Student: The target is rifampin ADP-ribosyl transferase from Lactobacillales: MEKVHDEGPFYHGTKAELKIGDYLRAGFVSNYDSRVTMNHIYFTALKDGAGFAAQIAAGKAEVPHVYLVEPTGPYENDPNVTDKKFSGNPTRSYRSTAPLKVIAEVTDWTRQPQDKIDILRKKITTRATNSKTAIIN

The starting nanobody, numbered sequentially along its chain, is: EVQLVESGGGLVQPGGSLTLSCAASGFTVSSYLMAWYRQAPGKKRELVAGIRRNGSPFYMDSVKGRFTISRDNAKNSVYLQMNSLRAEDTAVYYCAALDDNSDDPRDYWGQGTLVTVSS

In silico complex, binder last:
């Protein structure tokens, strides 16, 4: 069992509008499979990765937000992206059962064009529907 | 009563240095995520740097390599060493204690100290 050595800074992308001092908790419906309620809260050390996740969550109708966050308890590599296409955790993605503390909103992240986000949302949804491989919760 | 009192602000030339201090009373700084924020006129308050309960610091990209946050547990104080100052660093700087432990979820803020970087 490896100890996670990444100390951040860490980011969380969301459609939710949050304030400094708020806590982010697990319990959101998965952006990748609407049948799954996530029992972990997810974050990444890559600002633009959080930005991508925020755009996926928001879609056309909502505003993406990226927050700098601090985990309040133990965290681990995200098993949905760790040792998959590439060895290790190249997206520096993590999850925790403990809440995240919101410490800032960051706005200087790279936006993908909306039509590319729409295509990717459809591709992600189609893959989840057609596959027996489930989200690791 | 909890207090955070910032000091050390002032007028400095570009390329110069300042040290900001944050003296805390009513709580122990090592029990909180301690952070410096700043607010320039007409802008939203932004994070500058933080230091975790375990002493591990982190910095926003705009200040990385120029600013150093530190903590002195004996003096119950947090510092921000600011080097290679630029005009865009001009702001009111705030010390904050953010509770990143769910035992007592109260955040505390100082009143701010002005830093002006100008020729």
């Amino acid at each position: 069992m490896e100890k996670v050595h990444d100390e951040g800074p860490f980011y969380h992308g969301t459609k939710a509008e949050l304030k400094i001092g708020d806590y982010l908790r697990a319990g959101f419906v998965s952006n990748y499979d609407s049948r799954v309620t996530m029992n972990h809260i997810y974050f990444t050390a890559l600002k633009d990765g959080a930005g991508f996740a925020a755009q996926i969550a928001a879609g056309k109708a909502e505003v993406p937000h990226v927050y700098l966050v601090e985990p309040t308890g133990p965290y681990e590599n995200d098993p949905n992206v760790t040792d998959k296409k590439f060895s290790g955790n190249p997206t520096r993605s993590y999850r925790s059962t403990a809440p995240l503390k919101v410490i800032a909103e960051v706005t200087d992240w790279t936006r993908q064009p909306q039509d590319k986000i729409d295509i990717l949302r459809k591709k992600i949804t189609t893959r989840a529907t057609n596959s027996k491989t489930a989200i690791i919760n | 009563e909890v207090q955070l009192v910032e000091s050390g602000g002032g007028l400095v030339q570009p390329g110069g240095s300042l040290t900001l201090s944050c003296a805390a009373s009513g709580f122990t700084v090592s029990s909180y995520l301690m952070a410096w924020y700043r607010q320039a006129p007409g802008k939203k308050r932004e994070l500058v740097a933080g230091i975790r309960r375990n002493g591990s610091p982190f910095y926003m990209d705009s200040v990385k390599g120029r600013f150093t946050i530190s903590r002195d547990n004996a003096k119950n104080s947090v510092y921000l060493q600011m080097n290679s100052l630029r005009a865009e660093d001009t702001a009111v700087y705030y010390c904050a204690a953010l509770d990143d432990n769910s035992d007592d979820p109260r955040d505390y803020w100082g009143q701010g100290t002005l830093v002006t970087v100008s020729s």

Tutor: Every structure and binding outcome here comes from prediction rather than measurement.

Student: What would you expect L98V to do to the strength of binding, if anything?

Tutor: Probably weaken it greatly. In the starting binder, Leu98 of CDR3 rests against target Ile103. With valine, no reliable binding pose emerges. Valine is still hydrophobic but shorter, so it may not reach that partner.

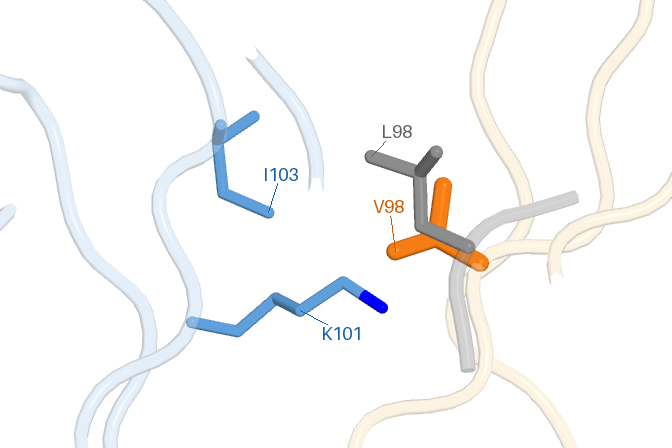
L98V is shown with the old side chain gray, the new one orange, and target Lys101 and Ile103 blue. In every panel, a dashed line is a polar contact in that particular model; the text goes by what most predictions agree on, which may be fewer bonds.

Student: True or false: R52H makes the nanobody a weaker binder.

Tutor: True, it is predicted to become much weaker. The binder's Arg52, in CDR2, lies against target Glu70, forms a salt bridge with it, and hydrogen-bonds to the backbone of target Glu7. The variant cannot be placed with confidence. Histidine, shorter and mostly neutral, probably cannot serve both partners.

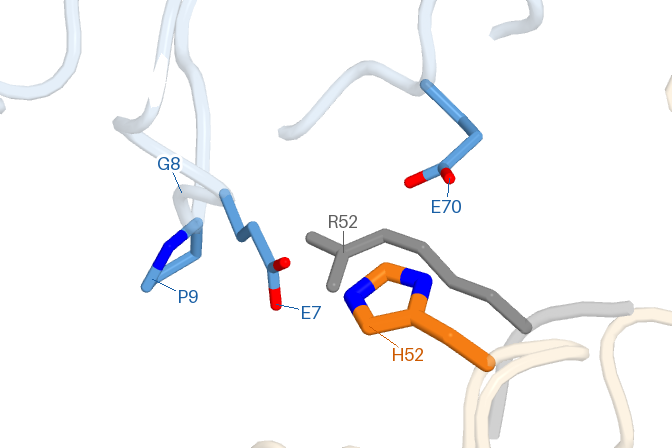
R52H is shown with target Glu7, Gly8, Pro9 and Glu70.

Student: Does L98D weaken or strengthen the binder's grip?

Tutor: It sharply weakens the predicted grip, leaving no dependable pose. Aspartate would put a charge where leucine meets the hydrophobic side chain of target Ile103, and burying an unpaired charge is usually costly.

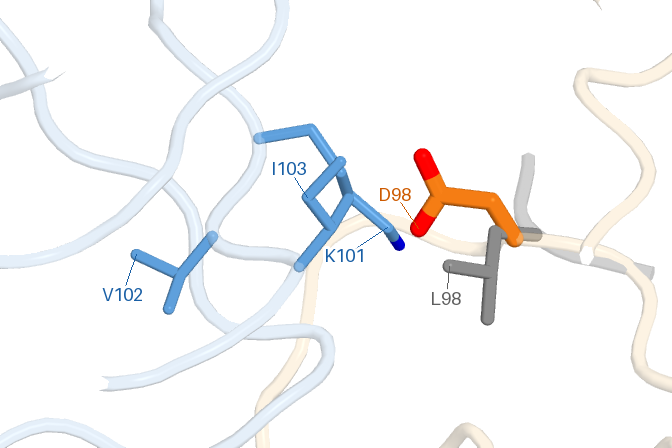
L98D is laid onto the earlier design's pose beside target Lys101, Val102 and Ile103.

Student: Does F58L/D99Q leave the target bound more firmly than the parent sequence does?

Tutor: Yes, more firmly in the prediction, so this becomes the parent sequence. In CDR2, Phe58 leans on target Ile103, whereas Leu58 only grazes target Leu68 and Glu70. In CDR3, Gln99 keeps the backbone hydrogen bonds to target Tyr23 and Lys101.

Elsewhere, binder Leu33 gains contact with target Ile103, and binder Ser102 settles against target Tyr23 and hydrogen-bonds to target Arg25. Binder Asp100 also loses its close approach to the like-charged target Glu70. These shifts may explain the gain, but neither mutation can be credited alone.

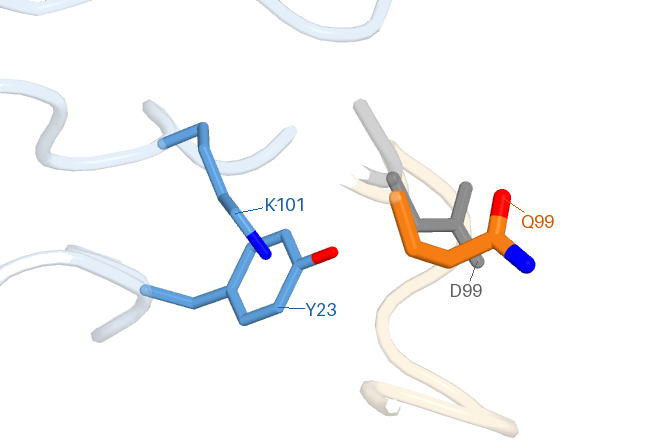
D99Q is shown with target Tyr23 and Lys101.

Student: Relative to this parent sequence, is P105Q/D107E a tighter or a looser binder?

Tutor: Far looser, as modelled. In the parent's CDR3, Pro105 touches target Tyr23 and Asp107 forms a salt bridge with target Lys101. The variant has no convincing pose. Glutamate's extra length might misplace the charge, or losing proline might loosen the loop; this round cannot separate the two.

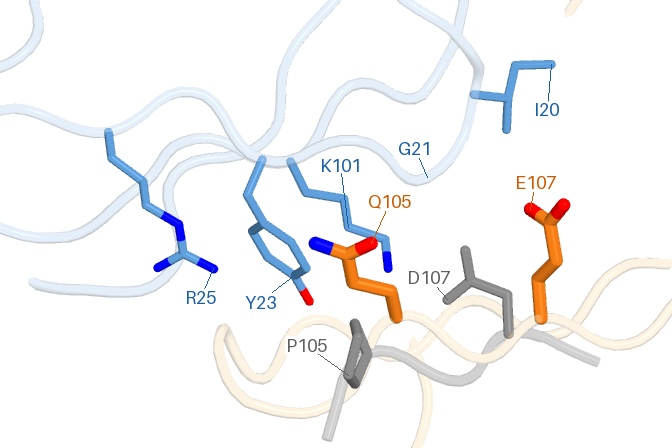
P105Q/D107E is shown with target Ile20, Tyr23, Arg25 and Lys101.

Student: What would you expect D107Y to do to binding?

Tutor: Probably weaken it severely. Tyrosine lacks the charge that pairs with target Lys101, and the binder's placement becomes uncertain. This single mutation suggests that the salt bridge matters, although the ring's bulk could also hurt.

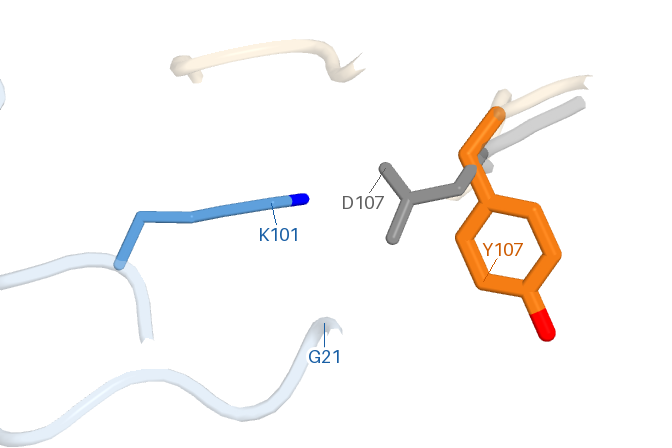
D107Y is shown with target Gly21 and Lys101.

Student: True or false: S102R makes it a weaker binder.

Tutor: True, predicted binding is weaker. Ser102 in CDR3 touches target Tyr23 and hydrogen-bonds to target Arg25. Arginine gives up both contacts and reaches target Pro99, but brings its positive charge near that same Arg25. Repulsion plausibly contributes to the loss.

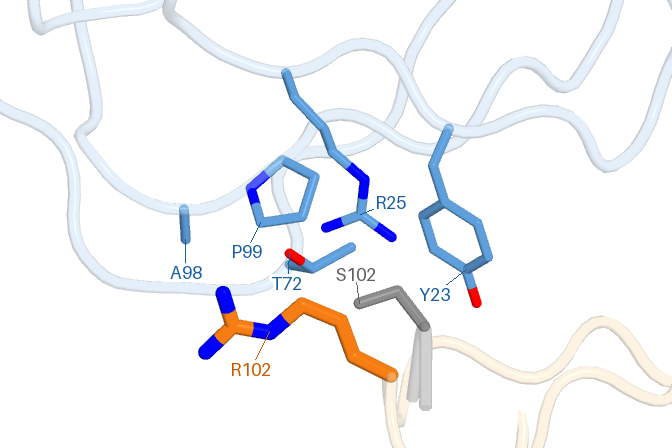
S102R is shown with target Tyr23, Arg25 and Pro99.

Student: Does Q99S/S102P weaken or strengthen the grip?

Tutor: It strengthens the computed grip, and both mutations enter the parent sequence. Binder Ser99 retains the backbone bonds to target Tyr23 and Lys101. Binder Pro102 loses the hydrogen bond to target Arg25 but nestles against target Tyr23 and Pro99. Its nonpolar ring may suit those two rings and stiffen CDR3, though its share of the gain is unknown.

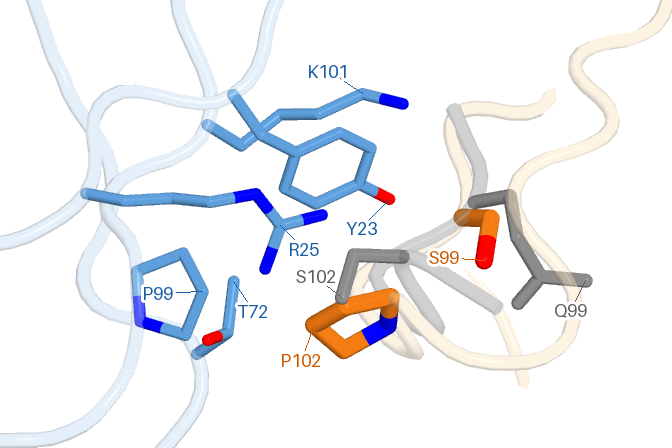
Q99S/S102P is shown with target Tyr23, Arg25, Pro99 and Lys101.

Student: Does S99L leave the target bound more firmly than the new parent sequence does?

Tutor: No, less firmly by prediction, so serine stays. Binder position 99 makes the same backbone bonds either way. Nearby, binder Asn101 gains a backbone hydrogen bond to target Tyr23, while binder Pro105 loses contact with that ring. The loop seems to adjust, but these contacts do not clearly explain the decline.

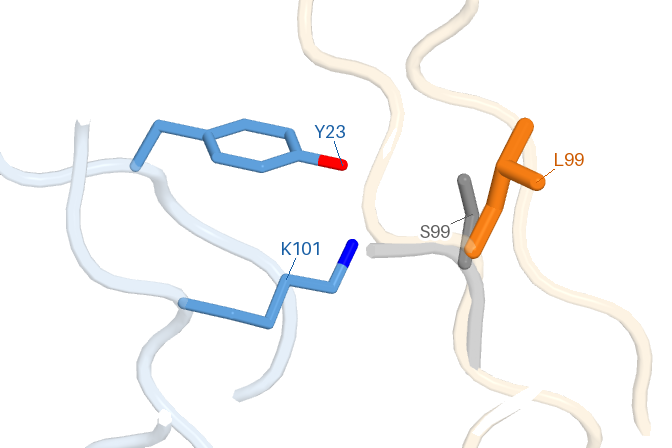
S99L is shown with target Tyr23 and Lys101.

Student: Relative to the parent sequence, is D100Y tighter or looser?

Tutor: Tighter, as predicted, and it is carried forward. In the parent's CDR3, Asp100 touches target Thr72; Tyr100 instead lies against target Glu70. Asn54 in CDR2 also gains a hydrogen bond to target Glu7. A broad, neutral ring probably suits this acidic neighbourhood better than another negative charge.

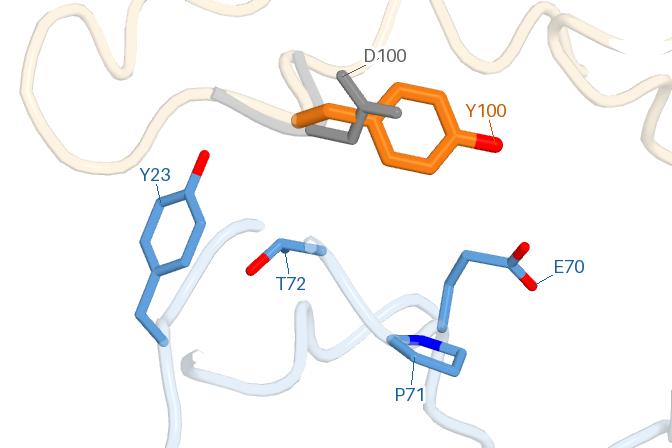
D100Y is shown with target Tyr23, Glu70, Pro71 and Thr72.

Student: What would you expect from S99M/N101M?

Tutor: Probably much weaker binding. In CDR3, Met99 keeps the backbone bonds, and Met101 only brushes target Tyr23, as asparagine does. Binder Leu47 loses contact with target Ala104, and binder Asn54 loses its bond to target Glu7. Yet binder Met60 gains contact with target Leu68, and binder Asp61 no longer sits near the like-charged target Asp108. These mixed changes leave so large a drop unexplained.

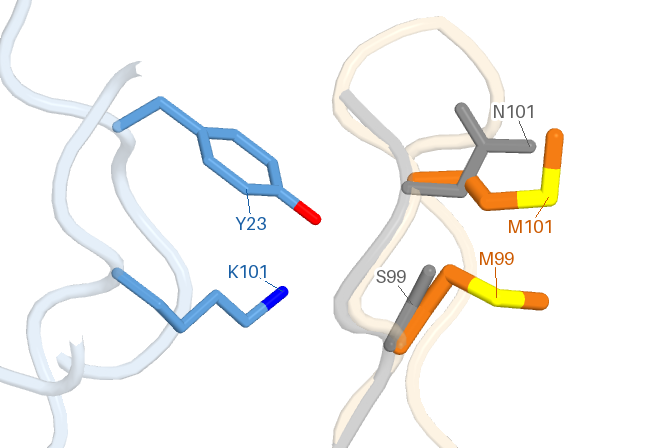
S99M/N101M is shown with target Tyr23 and Lys101.

Student: True or false: P105M makes it a weaker binder.

Tutor: False; predicted binding barely shifts, and the parent sequence stays. Binder Pro105 touches target Tyr23, while methionine finds no lasting partner. Binder Tyr100 adds contact with target Thr72, and binder Asn54 loses its bond to target Glu7. Neither that bond nor the proline appears essential, which casts more suspicion on D107E in the earlier pair.

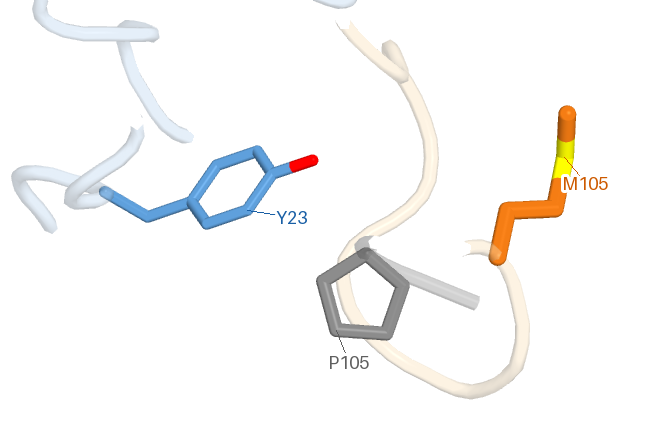
P105M is shown with target Tyr23.

Student: Does R52K/S99M weaken or strengthen the grip?

Tutor: It weakens the modelled grip. Binder Lys52 reproduces arginine's contacts with target Glu7 and Glu70, salt bridge included, and binder Met99 keeps its backbone bonds. The contacts offer no explanation, and either mutation could be responsible.

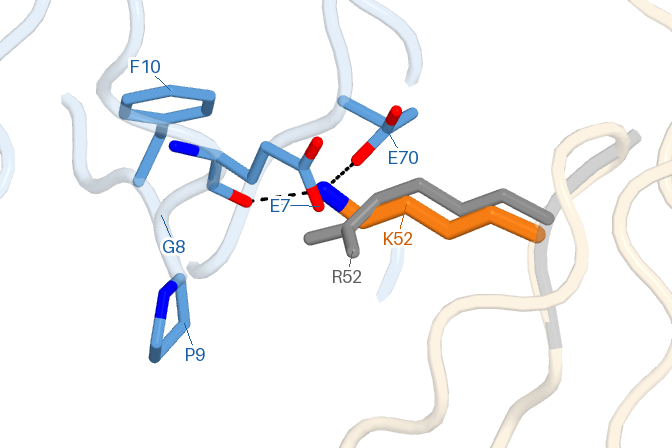
R52K is shown with target Glu7, Pro9, Phe10 and Glu70.

Student: Does L33V/L98E leave the target bound more firmly?

Tutor: No, it is expected to be held far less firmly. In the parent, Leu33 of CDR1 contacts target Glu70 and Ile103, and binder Leu98 meets the same Ile103. No trustworthy pose remains. Shortening one leucine and replacing the other with an acid probably disrupts this hydrophobic cluster, though L33V is never tried alone.

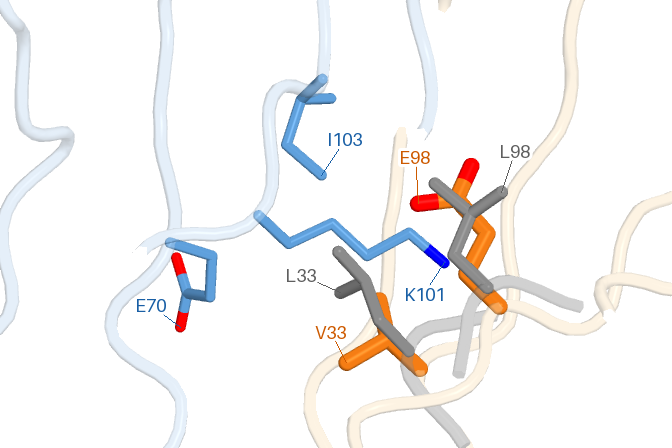
L33V/L98E is shown with target Glu70, Lys101 and Ile103.

Student: Relative to the parent sequence, is R52E/Y100L tighter or looser?

Tutor: Much looser in the prediction, with no well-defined pose. Binder Arg52 and Tyr100 both engage target Glu70 in the parent. Glutamate would turn the salt bridge into repulsion, while leucine removes the aromatic ring. Charge reversal is a plausible cause, but is not isolated here.

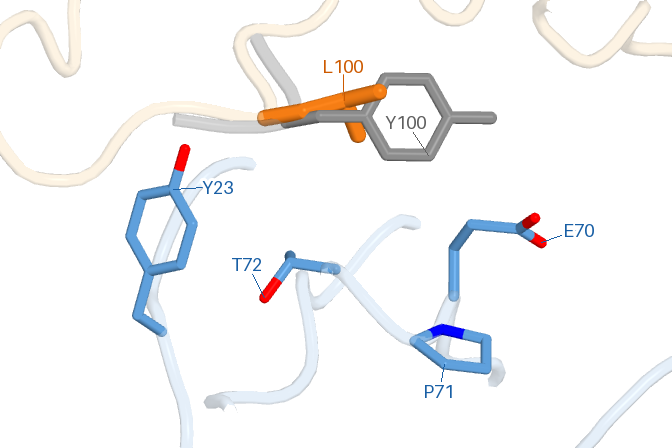
Y100L is laid onto the earlier design's pose beside target Tyr23, Glu70, Pro71 and Thr72.

Student: Which design ranks best overall?

Tutor: The one from the D100Y round, which differs from the start by F58L/D99S/D100Y/S102P. It is predicted to bind far better than the start, with a confidently modelled interface: EVQLVESGGGLVQPGGSLTLSCAASGFTVSSYLMAWYRQAPGKKRELVAGIRRNGSPLYMDSVKGRFTISRDNAKNSVYLQMNSLRAEDTAVYYCAALSYNPDDPRDYWGQGTLVTVSS

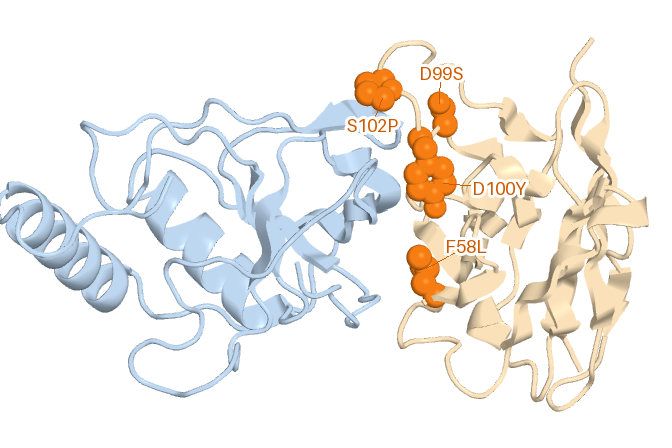
The whole complex shows the target pale blue, the binder pale orange, and the F58L/D99S/D100Y/S102P side chains as orange spheres.

Student: What does this target want from a binder?

Tutor: The predictions favor hydrophobic cover for target Ile103, supplied by binder Leu98, Leu33 and Leu47. The binder's framework Tyr37 and Trp109 cover target Ile20, with Tyr37 also hydrogen-bonding to the backbone of target Ile103, though no framework position is varied. They also favor two salt bridges: binder Arg52 to target Glu70, and binder Asp107 to target Lys101.

In CDR3, they favor tyrosine over aspartate at 100, and serine at 99 together with proline at 102. Position 99 binds through its backbone, yet its side chain still matters, while 105 tolerates methionine.

On the binder, they disfavor shortening or charging Leu98, removing the charge at 52 or 107, and placing arginine at 102 beside target Arg25. Leucine at 99 also fares worse, and methionine there, seen only in losing pairs, remains suspect.